# Antibody swaps against a BspA family protein

The target is a BspA family leucine-rich repeat surface protein, possibly one domain of it: MKQIIVENKQHLLELLKDENLDLLSLDISKLDDLSEVFKGSKRKNFSGIGTWDTSNVKNMREMFAYAEHFNENIND

The starting antibody Fv, with heavy and light chains each numbered sequentially: VH: EVQLVESGGGLIQPGGSLRLSCVVSGFNVYNWFMSWIRQAPGKGLEWVSVIAGKKKTLYADSVKGRFTISRDSSQNTLYLQMNSLRAEDTAVYYCARFVGTLDAWGQGTLVTVSS VL: DIQMTQSPSPLSASVGDRVTITCQASQDIYSALNWYQQKPGKAPKLLIHDATKLRAGVPSRFSGSGSGTDFTFTISSLQPEDIATYYCQQWVMFKLTFGGGTKVEIK

Predicted complex (target, then binder):
């Protein structure tokens, strides 16, 4: 359920300062640049990114660079 | 507990089609970026395809136009539809979750393309 | 179309040796490079992400360095359980190309 229309990359960066924000709530379909949006993020849960309409996105460079916490909860 | 289980591999003649399945538990396949990786017997790892969002899919040049990645949230399953198969497509196929790394992998399913 | 060139392949060393594996990218990939370990019959396991960051639970004898186009993976003191094939993998623009692999064997 998309409840927040993200207007531009700066708006997304402001929203993502809340590392507990539910990513399913974001409509990012207006964006063409997701580069570095999670760079250095301490977010523990990236669930919801698969639902993002990224069809207009031309740049995903370093989107997850130095994100650290997804190393948890992996079944070896 | 995250688990990924591939199935649907087998022996097929050149020109044939197969659909691979990857049943996921411990997370919703629709909520994450997902990828297929293959490894020919005795060879290195080769990336095949990724779903990077609701409508964005990317493919290796060697499979573009022949393979289609998709997912079904109701069955929590990732698919790889493989058409026009060639001998060089013979490999173990892995599904994996992608989040800047391939952080969770299945055990693989073997596809053999031979006349 | 980023090419990843990995060397050496194969590599033989003694227990306790320092092992160094290199990976070169055909263009700048920043630090978007991961290192995986694969043992026979098993799926690969992530060891290092973002060129230098050790995954939780990975022994400290493993390390990575580099950025841009030249990357190095090091095992400071090779142990018998480190027999495996090691792969680098870049993920710039989500085309997830792998190096050719380095099979590490113990003499």
């Amino acid at each position: 359920m998309k409840q927040i229309i993200v207007e531009n990359k700066q708006h997304l960066l402001e929203l993502l300062k809340d590392e507990n924000l539910d990513l399913l709530s974001l409509d990012i379909s207006k964006l063409d640049d997701l580069s570095e949006v999670f760079k250095g993020s301490k977010r523990k849960n990236f669930s919801g990114i698969g639902t993002w309409d990224t069809s207009n996105v031309k740049n995903m460079r370093e989107m997850f660079a130095y994100a650290e916490h997804f190393n948890e909860n992996i079944n070896d | 507990e995250v688990q990924l289980v591939e199935s649907g591999g087998g022996l097929i003649q050149p020109g044939g089609s197969l659909r691979l399945s990857c049943v996921v538990s411990g997370f919703n396949v629709y909520n994450w970026f997902m990828s297929w990786i293959r490894q020919a017997p005795g060879k290195g790892l080769e990336w095949v395809s990724v779903i990077a969002g609701k409508k964005k899919t990317l493919y290796a040049d060697s499979v573009k136009g022949r393979f289609t990645i998709s997912r079904d949230s109701s069955q929590n399953t990732l698919y790889l539809q493989m058409n026009s198969l060639r001998a060089e497509d013979t490999a173990v196929y892995y599904c994996a979750r992608f989040v800047g790394t391939l952080d969770a992998w299945g055990q693989g399913t073997l596809v053999t393309v031979s006349s | 179309d980023i090419q990843m060139t990995q060397s050496p392949s194969p590599l033989s060393a003694s227990v306790g040796d320092r092992v160094t594996i290199t990976c070169q990218a055909s263009q700048d990939i920043y630090s978007a490079l991961n290192w995986y370990q694969q043992k026979p019959g098993k799926a690969p396991k992530l060891l290092i992400h973002d060129a230098t960051k050790l995954r939780a639970g990975v022994p400290s004898r493993f390390s990575g360095s580099g950025s841009g186009t030249d990357f190095t993976f090091t095992i400071s003191s090779l142990q018998p359980e480190d027999i495996a094939t090691y792969y680098c993998q870049q993920w710039v623009m989500f085309k997830l190309t792998f190096g050719g692999g380095t099979k590490v064997e113990i003499k």

Every structure and binding outcome here is computed, and none is measured.

## Heavy Gly53Ala + light Asp50Gly

Is this pair of swaps likely to hurt the interaction?

Prediction: Yes, badly.

In the parent sequence, light Asp50 in CDR-L2 rests against target Ala65 and Tyr66 and hydrogen-bonds to the Tyr66 backbone. Glycine removes that side chain, while heavy Ala53 may crowd a close approach in CDR-H2. No reliable bound structure emerges to separate these possibilities.

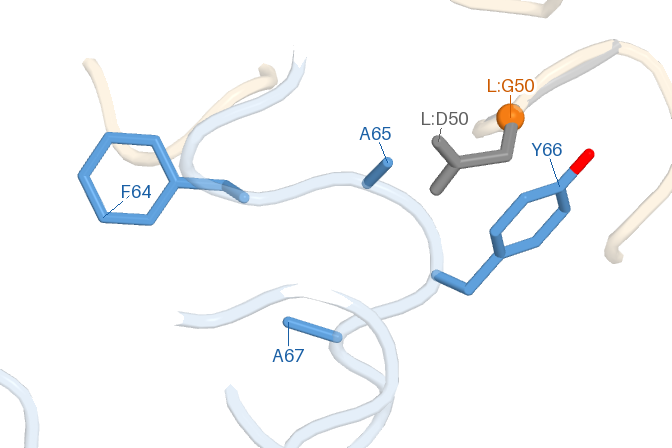
Light Asp50Gly overlaid on the parent pose near target Ala65 and Tyr66, with the old side chain gray, the new orange and target residues blue. The close-ups each come from a single predicted structure, whose polar contacts are dashed; only those that persist from model to model count as bonds in the text.

## Heavy Val99Ile + light Lys53Arg + light Arg55Gln + light Val92Tyr

Is this variant likely to gain or lose affinity?

Prediction: Likely to gain, and it becomes the parent sequence.

Light Arg53 keeps lysine's contact with target Tyr66 and adds a salt bridge to Glu68. Light Tyr92 reaches target Arg61, where valine has no steady partner. Heavy Ile99 in CDR-H3 trades target Phe46, Phe64 and Phe70 for His69, and light Gln55 gives up target Ile74. The added reach and charge pairing may outweigh those losses.

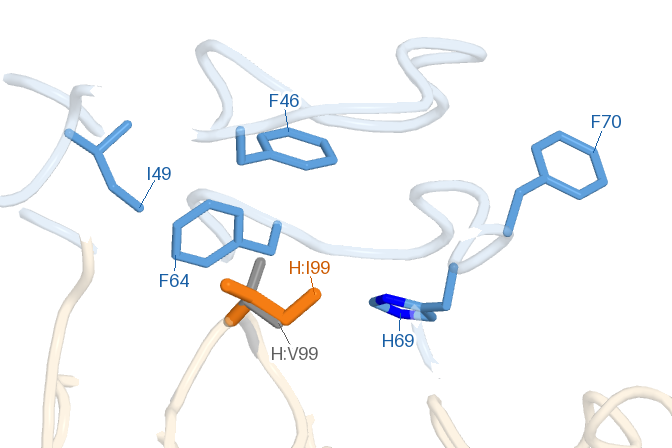
Heavy Val99Ile among target Phe46, Phe64, His69 and Phe70.

## Heavy Tyr30Asp + heavy Asn31Gly + heavy Gly53Tyr + light Tyr92Gln

Is this a gain-of-affinity combination?

Prediction: No, affinity falls sharply.

The swaps remove the heavy Asn31 side chain, which meets target Ser47, and the light Tyr92 ring beside target Arg61. They also put bulk where heavy Gly53 skims the target. Any of these could explain why no convincing complex forms.

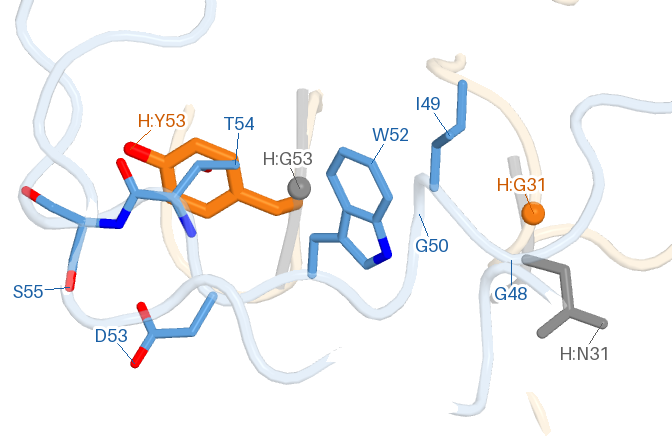
Heavy Asn31Gly + Gly53Tyr overlaid on the parent pose near target Gly48, Gly50 and Trp52.

## Heavy Ile99Thr + light Asp50Thr

Would two threonines tighten or loosen the grip?

Prediction: Loosen it greatly.

Heavy Ile99 lies against target His69, and light Asp50 bonds to the target Tyr66 backbone. Threonine offers less nonpolar surface than the first and lacks the second's carboxylate. Either loss could matter, but the variant's placement is uncertain.

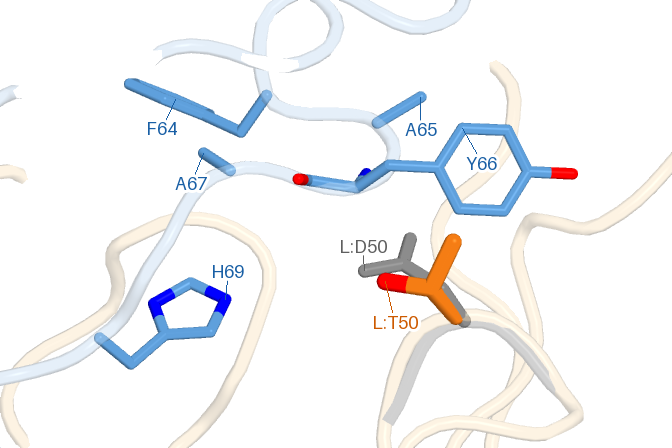
Light Asp50Thr overlaid on the parent pose near target Ala65 and Tyr66.

## Heavy Ile99Tyr + light Phe94Tyr

Would this variant be a stronger or a weaker candidate?

Prediction: Much weaker, it seems.

Light Phe94 in CDR-L3 nestles against target Met60, Met63 and Phe64, a greasy patch where burying a hydroxyl could be costly. Heavy position 99 also grows beside target His69. Without a dependable structure, neither swap can be singled out.

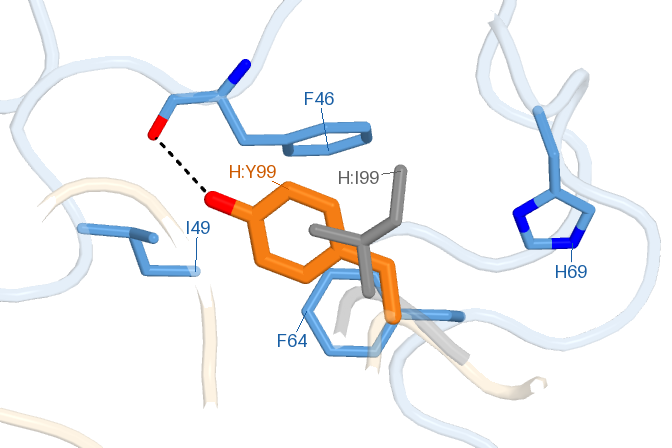
Heavy Ile99Tyr near target Phe46, Phe64 and His69.

## Heavy Tyr30Ser + heavy Lys54Gln + light Met93Gln

Are these swaps likely to hurt binding?

Prediction: Yes, they likely do.

Light Gln93 loses methionine's packing against target Asn59 and Met60, and light Tyr30 leaves target Arg61. Heavy Gln54 retains the backbone bonds to target Gly50 and Trp52, and heavy Ser30 adds one to Thr51. Lost packing seems the likelier cost.

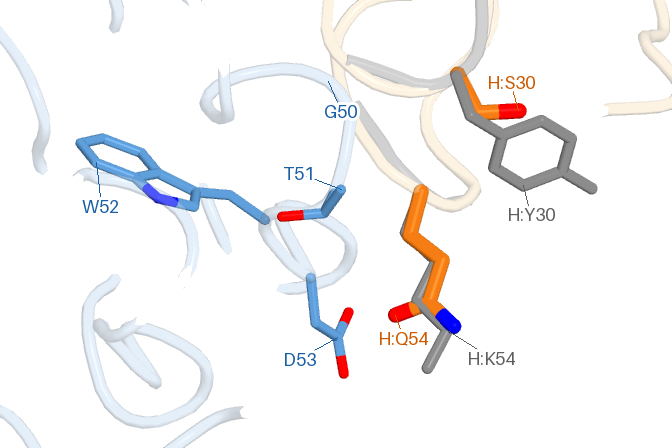
Heavy Lys54Gln + Tyr30Ser beside target Gly50, Thr51 and Trp52.

## Light Tyr30Arg + light Ala32Ser + light Trp91His

Should we expect affinity to rise or fall?

Prediction: It likely rises, and all three swaps carry forward.

In CDR-L1, light Arg30 replaces aromatic packing with salt bridges to target Glu36 and Glu62. Light Ser32 gives Glu62 a hydrogen bond that alanine's side chain cannot, and light Tyr92 gains a backbone bond there. Satisfying this acidic site plausibly offsets the packing that light His91 surrenders on target Glu62, Phe64 and Ala65.

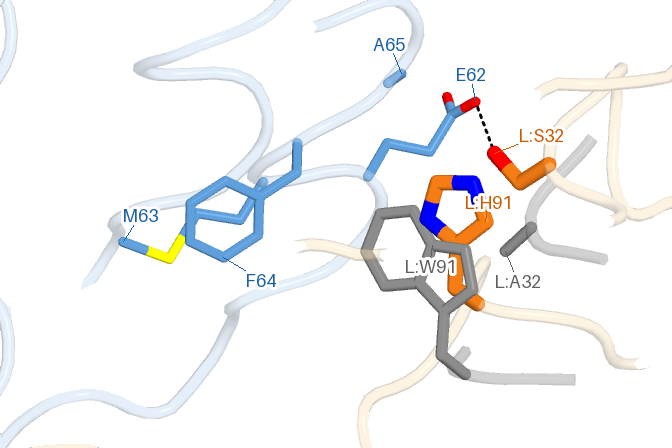
Light Trp91His + Ala32Ser beside target Glu62, Phe64 and Ala65.

## Heavy Phe33Trp + heavy Gly100Arg + light Ser32Val + light Phe94Met

Does this combination improve affinity?

Prediction: No, it reduces it greatly.

Heavy Phe33 and light Phe94 both cover target Met63 and Phe64, with heavy Gly100 close by. Reshaping all three may spoil the fit, and light Val32 lacks the hydroxyl for target Glu62. The new contacts cannot be reliably modelled.

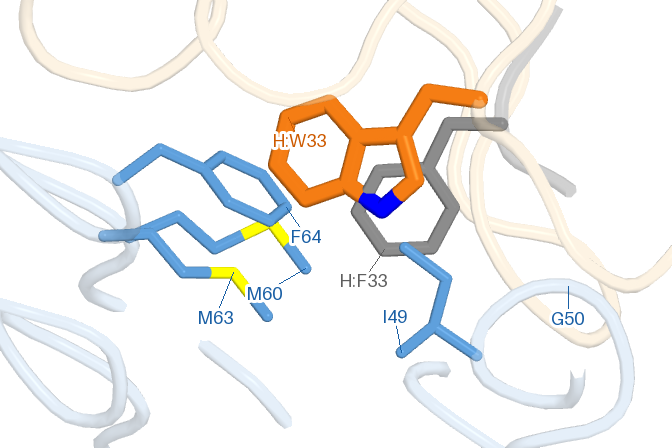
Heavy Phe33Trp overlaid on the parent pose near target Ile49, Met63 and Phe64.

## Heavy Tyr30Trp + light Ser31Thr + light Ser32Gly

Does the grip tighten or loosen here?

Prediction: It loosens.

Light Thr31 preserves the contacts with target Tyr66, and heavy Trp30 exchanges packing on target Thr51 for a backbone bond. Light Gly32 drops the bond to target Glu62, while light Arg30 now sits near target Lys39. That repulsion may compound the lost bond.

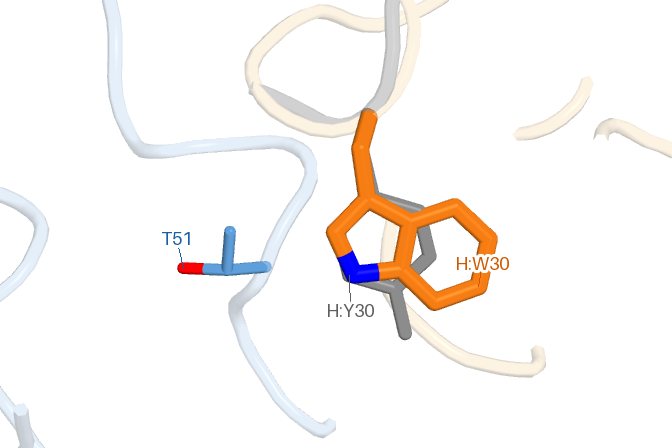
Heavy Tyr30Trp beside target Thr51.

## Heavy Tyr30Phe + heavy Asn31Ser + heavy Phe33Gly + heavy Thr101Asp

Do these swaps make a stronger or a weaker candidate?

Prediction: Far weaker, it seems.

Glycine deletes the heavy Phe33 ring that spans target Ile49, Gly50, Met63 and Phe64, probably leaving a cavity. The other swaps alter partners of target Thr51, Ser47 and His69, however, and no trustworthy complex settles the blame.

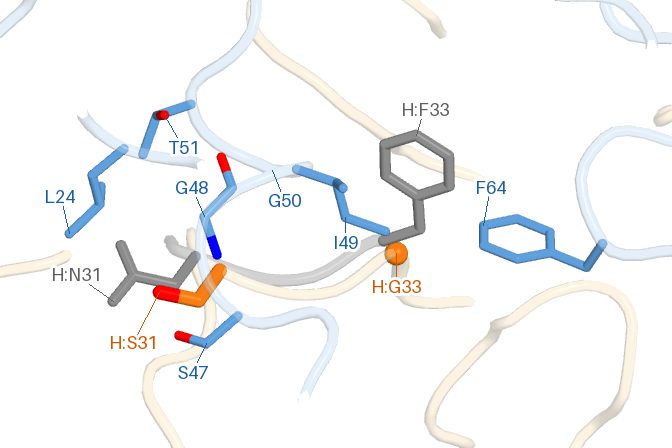
Heavy Asn31Ser + Phe33Gly overlaid on the parent pose near target Ser47, Ile49 and Phe64.

## Heavy Phe33Val + heavy Lys55His + heavy Ile99Met + light Arg53Ile

Is the interaction likely to suffer?

Prediction: Yes, severely.

Valine probably underfills the space of heavy Phe33, and light Ile53 cannot keep arginine's salt bridge to target Glu68. Heavy positions 55 and 99 also change, beside target Ser55 and His69 respectively. The variant finds no clear docking position, so these remain suspects.

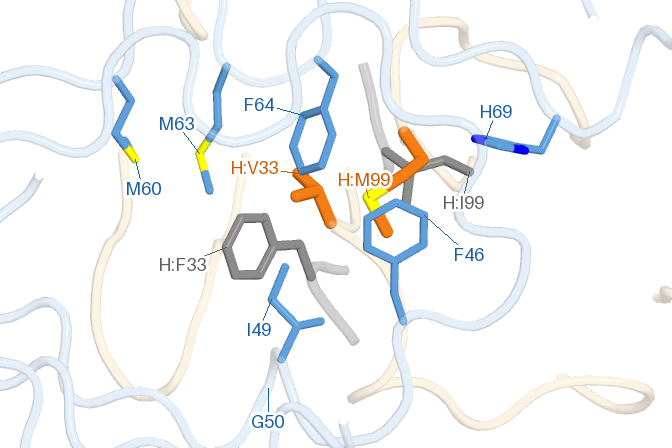
Heavy Ile99Met + Phe33Val near target Phe46, Met63, Phe64 and His69.

## Heavy Lys55Gly + light Ser31Gly

Are two glycines likely to gain or lose affinity?

Prediction: Likely to gain, and this is the new parent sequence.

Heavy Gly55 gives up packing on target Ser55, but neighbouring heavy Lys54 gains backbone bonds to target Thr54 while losing one to Gly50. Light Gly31 still bonds to target Tyr66, through its backbone. Glycine may let the loops settle more favorably, even though light Ser32 loses its bond to target Glu62.

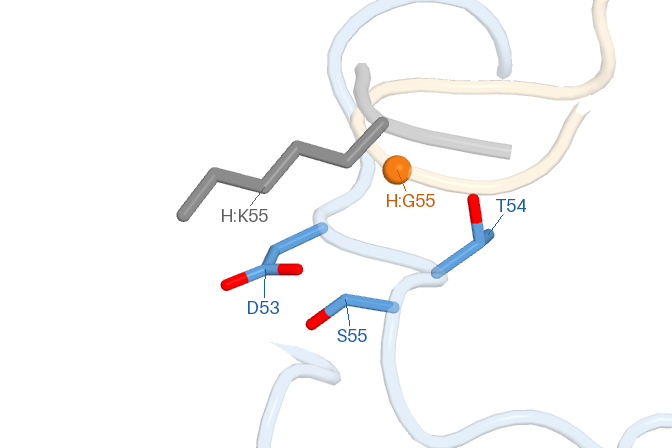
Heavy Lys55Gly beside target Asp53, Thr54 and Ser55.

## Heavy Gly100Asn + light Ser32Lys

Is this a gain-of-affinity pair?

Prediction: No, affinity drops steeply.

Heavy Gly100 only grazes target Phe64, as light Ser32 does target Glu62 and Ala65. Lysine could complement the glutamate, but larger residues may not fit here. With no credible bound structure, crowding is only an inference.

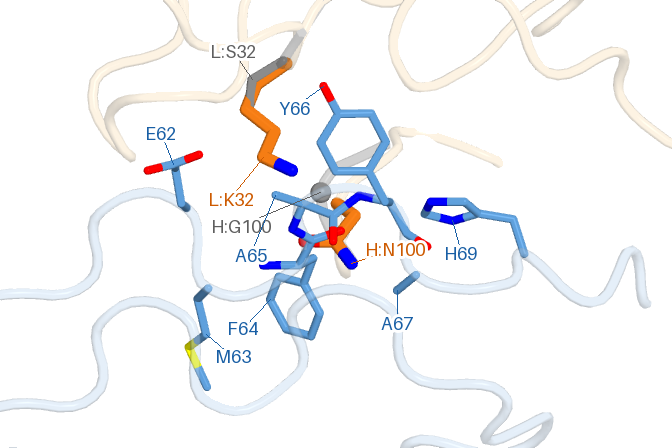
Heavy Gly100Asn + light Ser32Lys overlaid on the parent pose near target Glu62, Phe64 and Ala65.

## Heavy Gly100Pro + light Ala56Pro

Would two prolines tighten or loosen the grip?

Prediction: Loosen it.

Heavy Pro100 adds packing against target Phe64 and His69, and light Pro56 just brushes His69. Elsewhere, despite some new contacts, heavy Asn31 loses target Ser47 and heavy Lys56 loses target Met60. Stiffer loops may shift the wider interface.

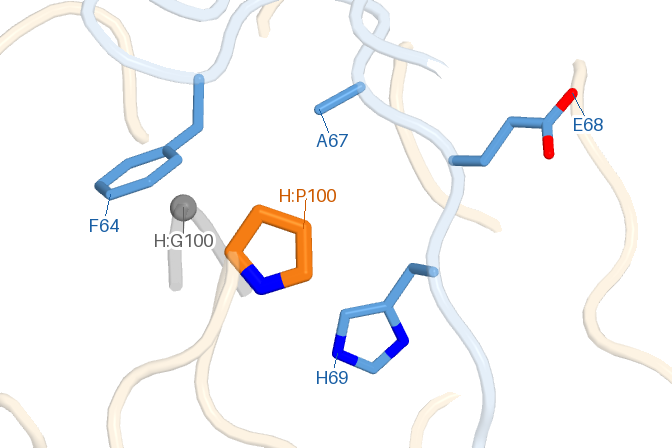
Heavy Gly100Pro beside target Phe64 and His69.

## Heavy Asn31Ile + light Arg53Thr + light Gln55Ile

Is this candidate stronger or weaker?

Prediction: Weaker, it seems.

Heavy Ile31 keeps its backbone bonds but loses the hydrogen bond to target Ser47. Light Thr53 falls short of target Tyr66, which arginine both touches and bonds to. New packing between light Ile55 and target His69 apparently cannot compensate.

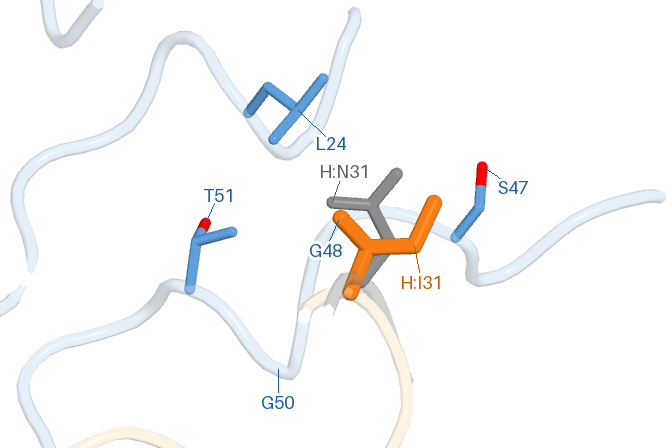
Heavy Asn31Ile beside target Ser47, Gly48 and Gly50.

## Heavy Ile99Tyr + heavy Asp103Asn + light Gln55Asn

Is this variant likely to hurt the interaction?

Prediction: No, it probably stays about the same, and the parent sequence stands.

Heavy Tyr99 keeps target His69, adds Phe46 and Phe64, and joins heavy Asn103 in bonding to target Glu72. Light His49 loses its bond to target His69, perhaps cancelling the benefit, and light Asn55 has no steady contact. Tyrosine can evidently fit at heavy 99, which casts suspicion on light Phe94Tyr in the earlier pairing.

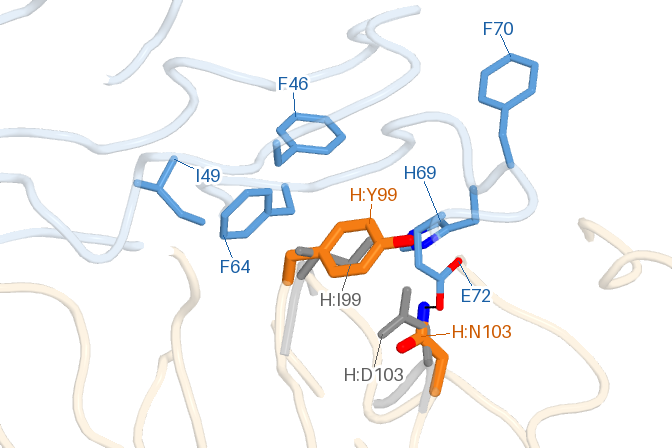
Heavy Ile99Tyr + Asp103Asn near target Phe46, Phe64, His69 and Glu72.

## What this target wants

The best design, predicted to bind far better than the start, carries heavy Lys55Gly + Val99Ile and light Tyr30Arg + Ser31Gly + Ala32Ser + Lys53Arg + Arg55Gln + Trp91His + Val92Tyr.

Its sequence: VH: EVQLVESGGGLIQPGGSLRLSCVVSGFNVYNWFMSWIRQAPGKGLEWVSVIAGKGKTLYADSVKGRFTISRDSSQNTLYLQMNSLRAEDTAVYYCARFIGTLDAWGQGTLVTVSS VL: DIQMTQSPSPLSASVGDRVTITCQASQDIRGSLNWYQQKPGKAPKLLIHDATRLQAGVPSRFSGSGSGTDFTFTISSLQPEDIATYYCQQHYMFKLTFGGGTKVEIK

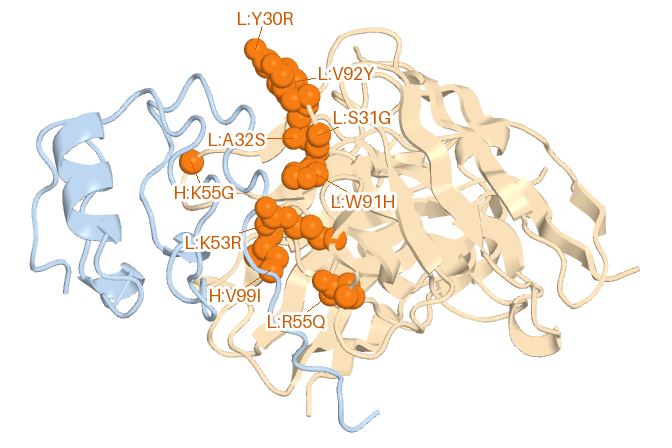
The final complex, with the target pale blue, the binder pale orange and side chains changed from the start as orange spheres.

The predictions favor phenylalanines at heavy 33 and light 94, covering the nonpolar patch around target Met63 and Phe64, with isoleucine or possibly tyrosine at heavy 99 against target His69. Around this core they favor matched polar partners: heavy Asn31 for target Ser47, light Arg30 and Tyr92 for target Glu62, and light Asp50 and Arg53 for target Tyr66.

They also favor glycine at heavy 53, 55 and 100 and light 31, and serine at light 32, perhaps because small residues let the backbones approach and bond. Since every swap comes with others, these preferences are inferred. The changes to avoid appear to be reshaping the two phenylalanines, adding bulk at close approaches, and trading polar partners for extra packing at the edge.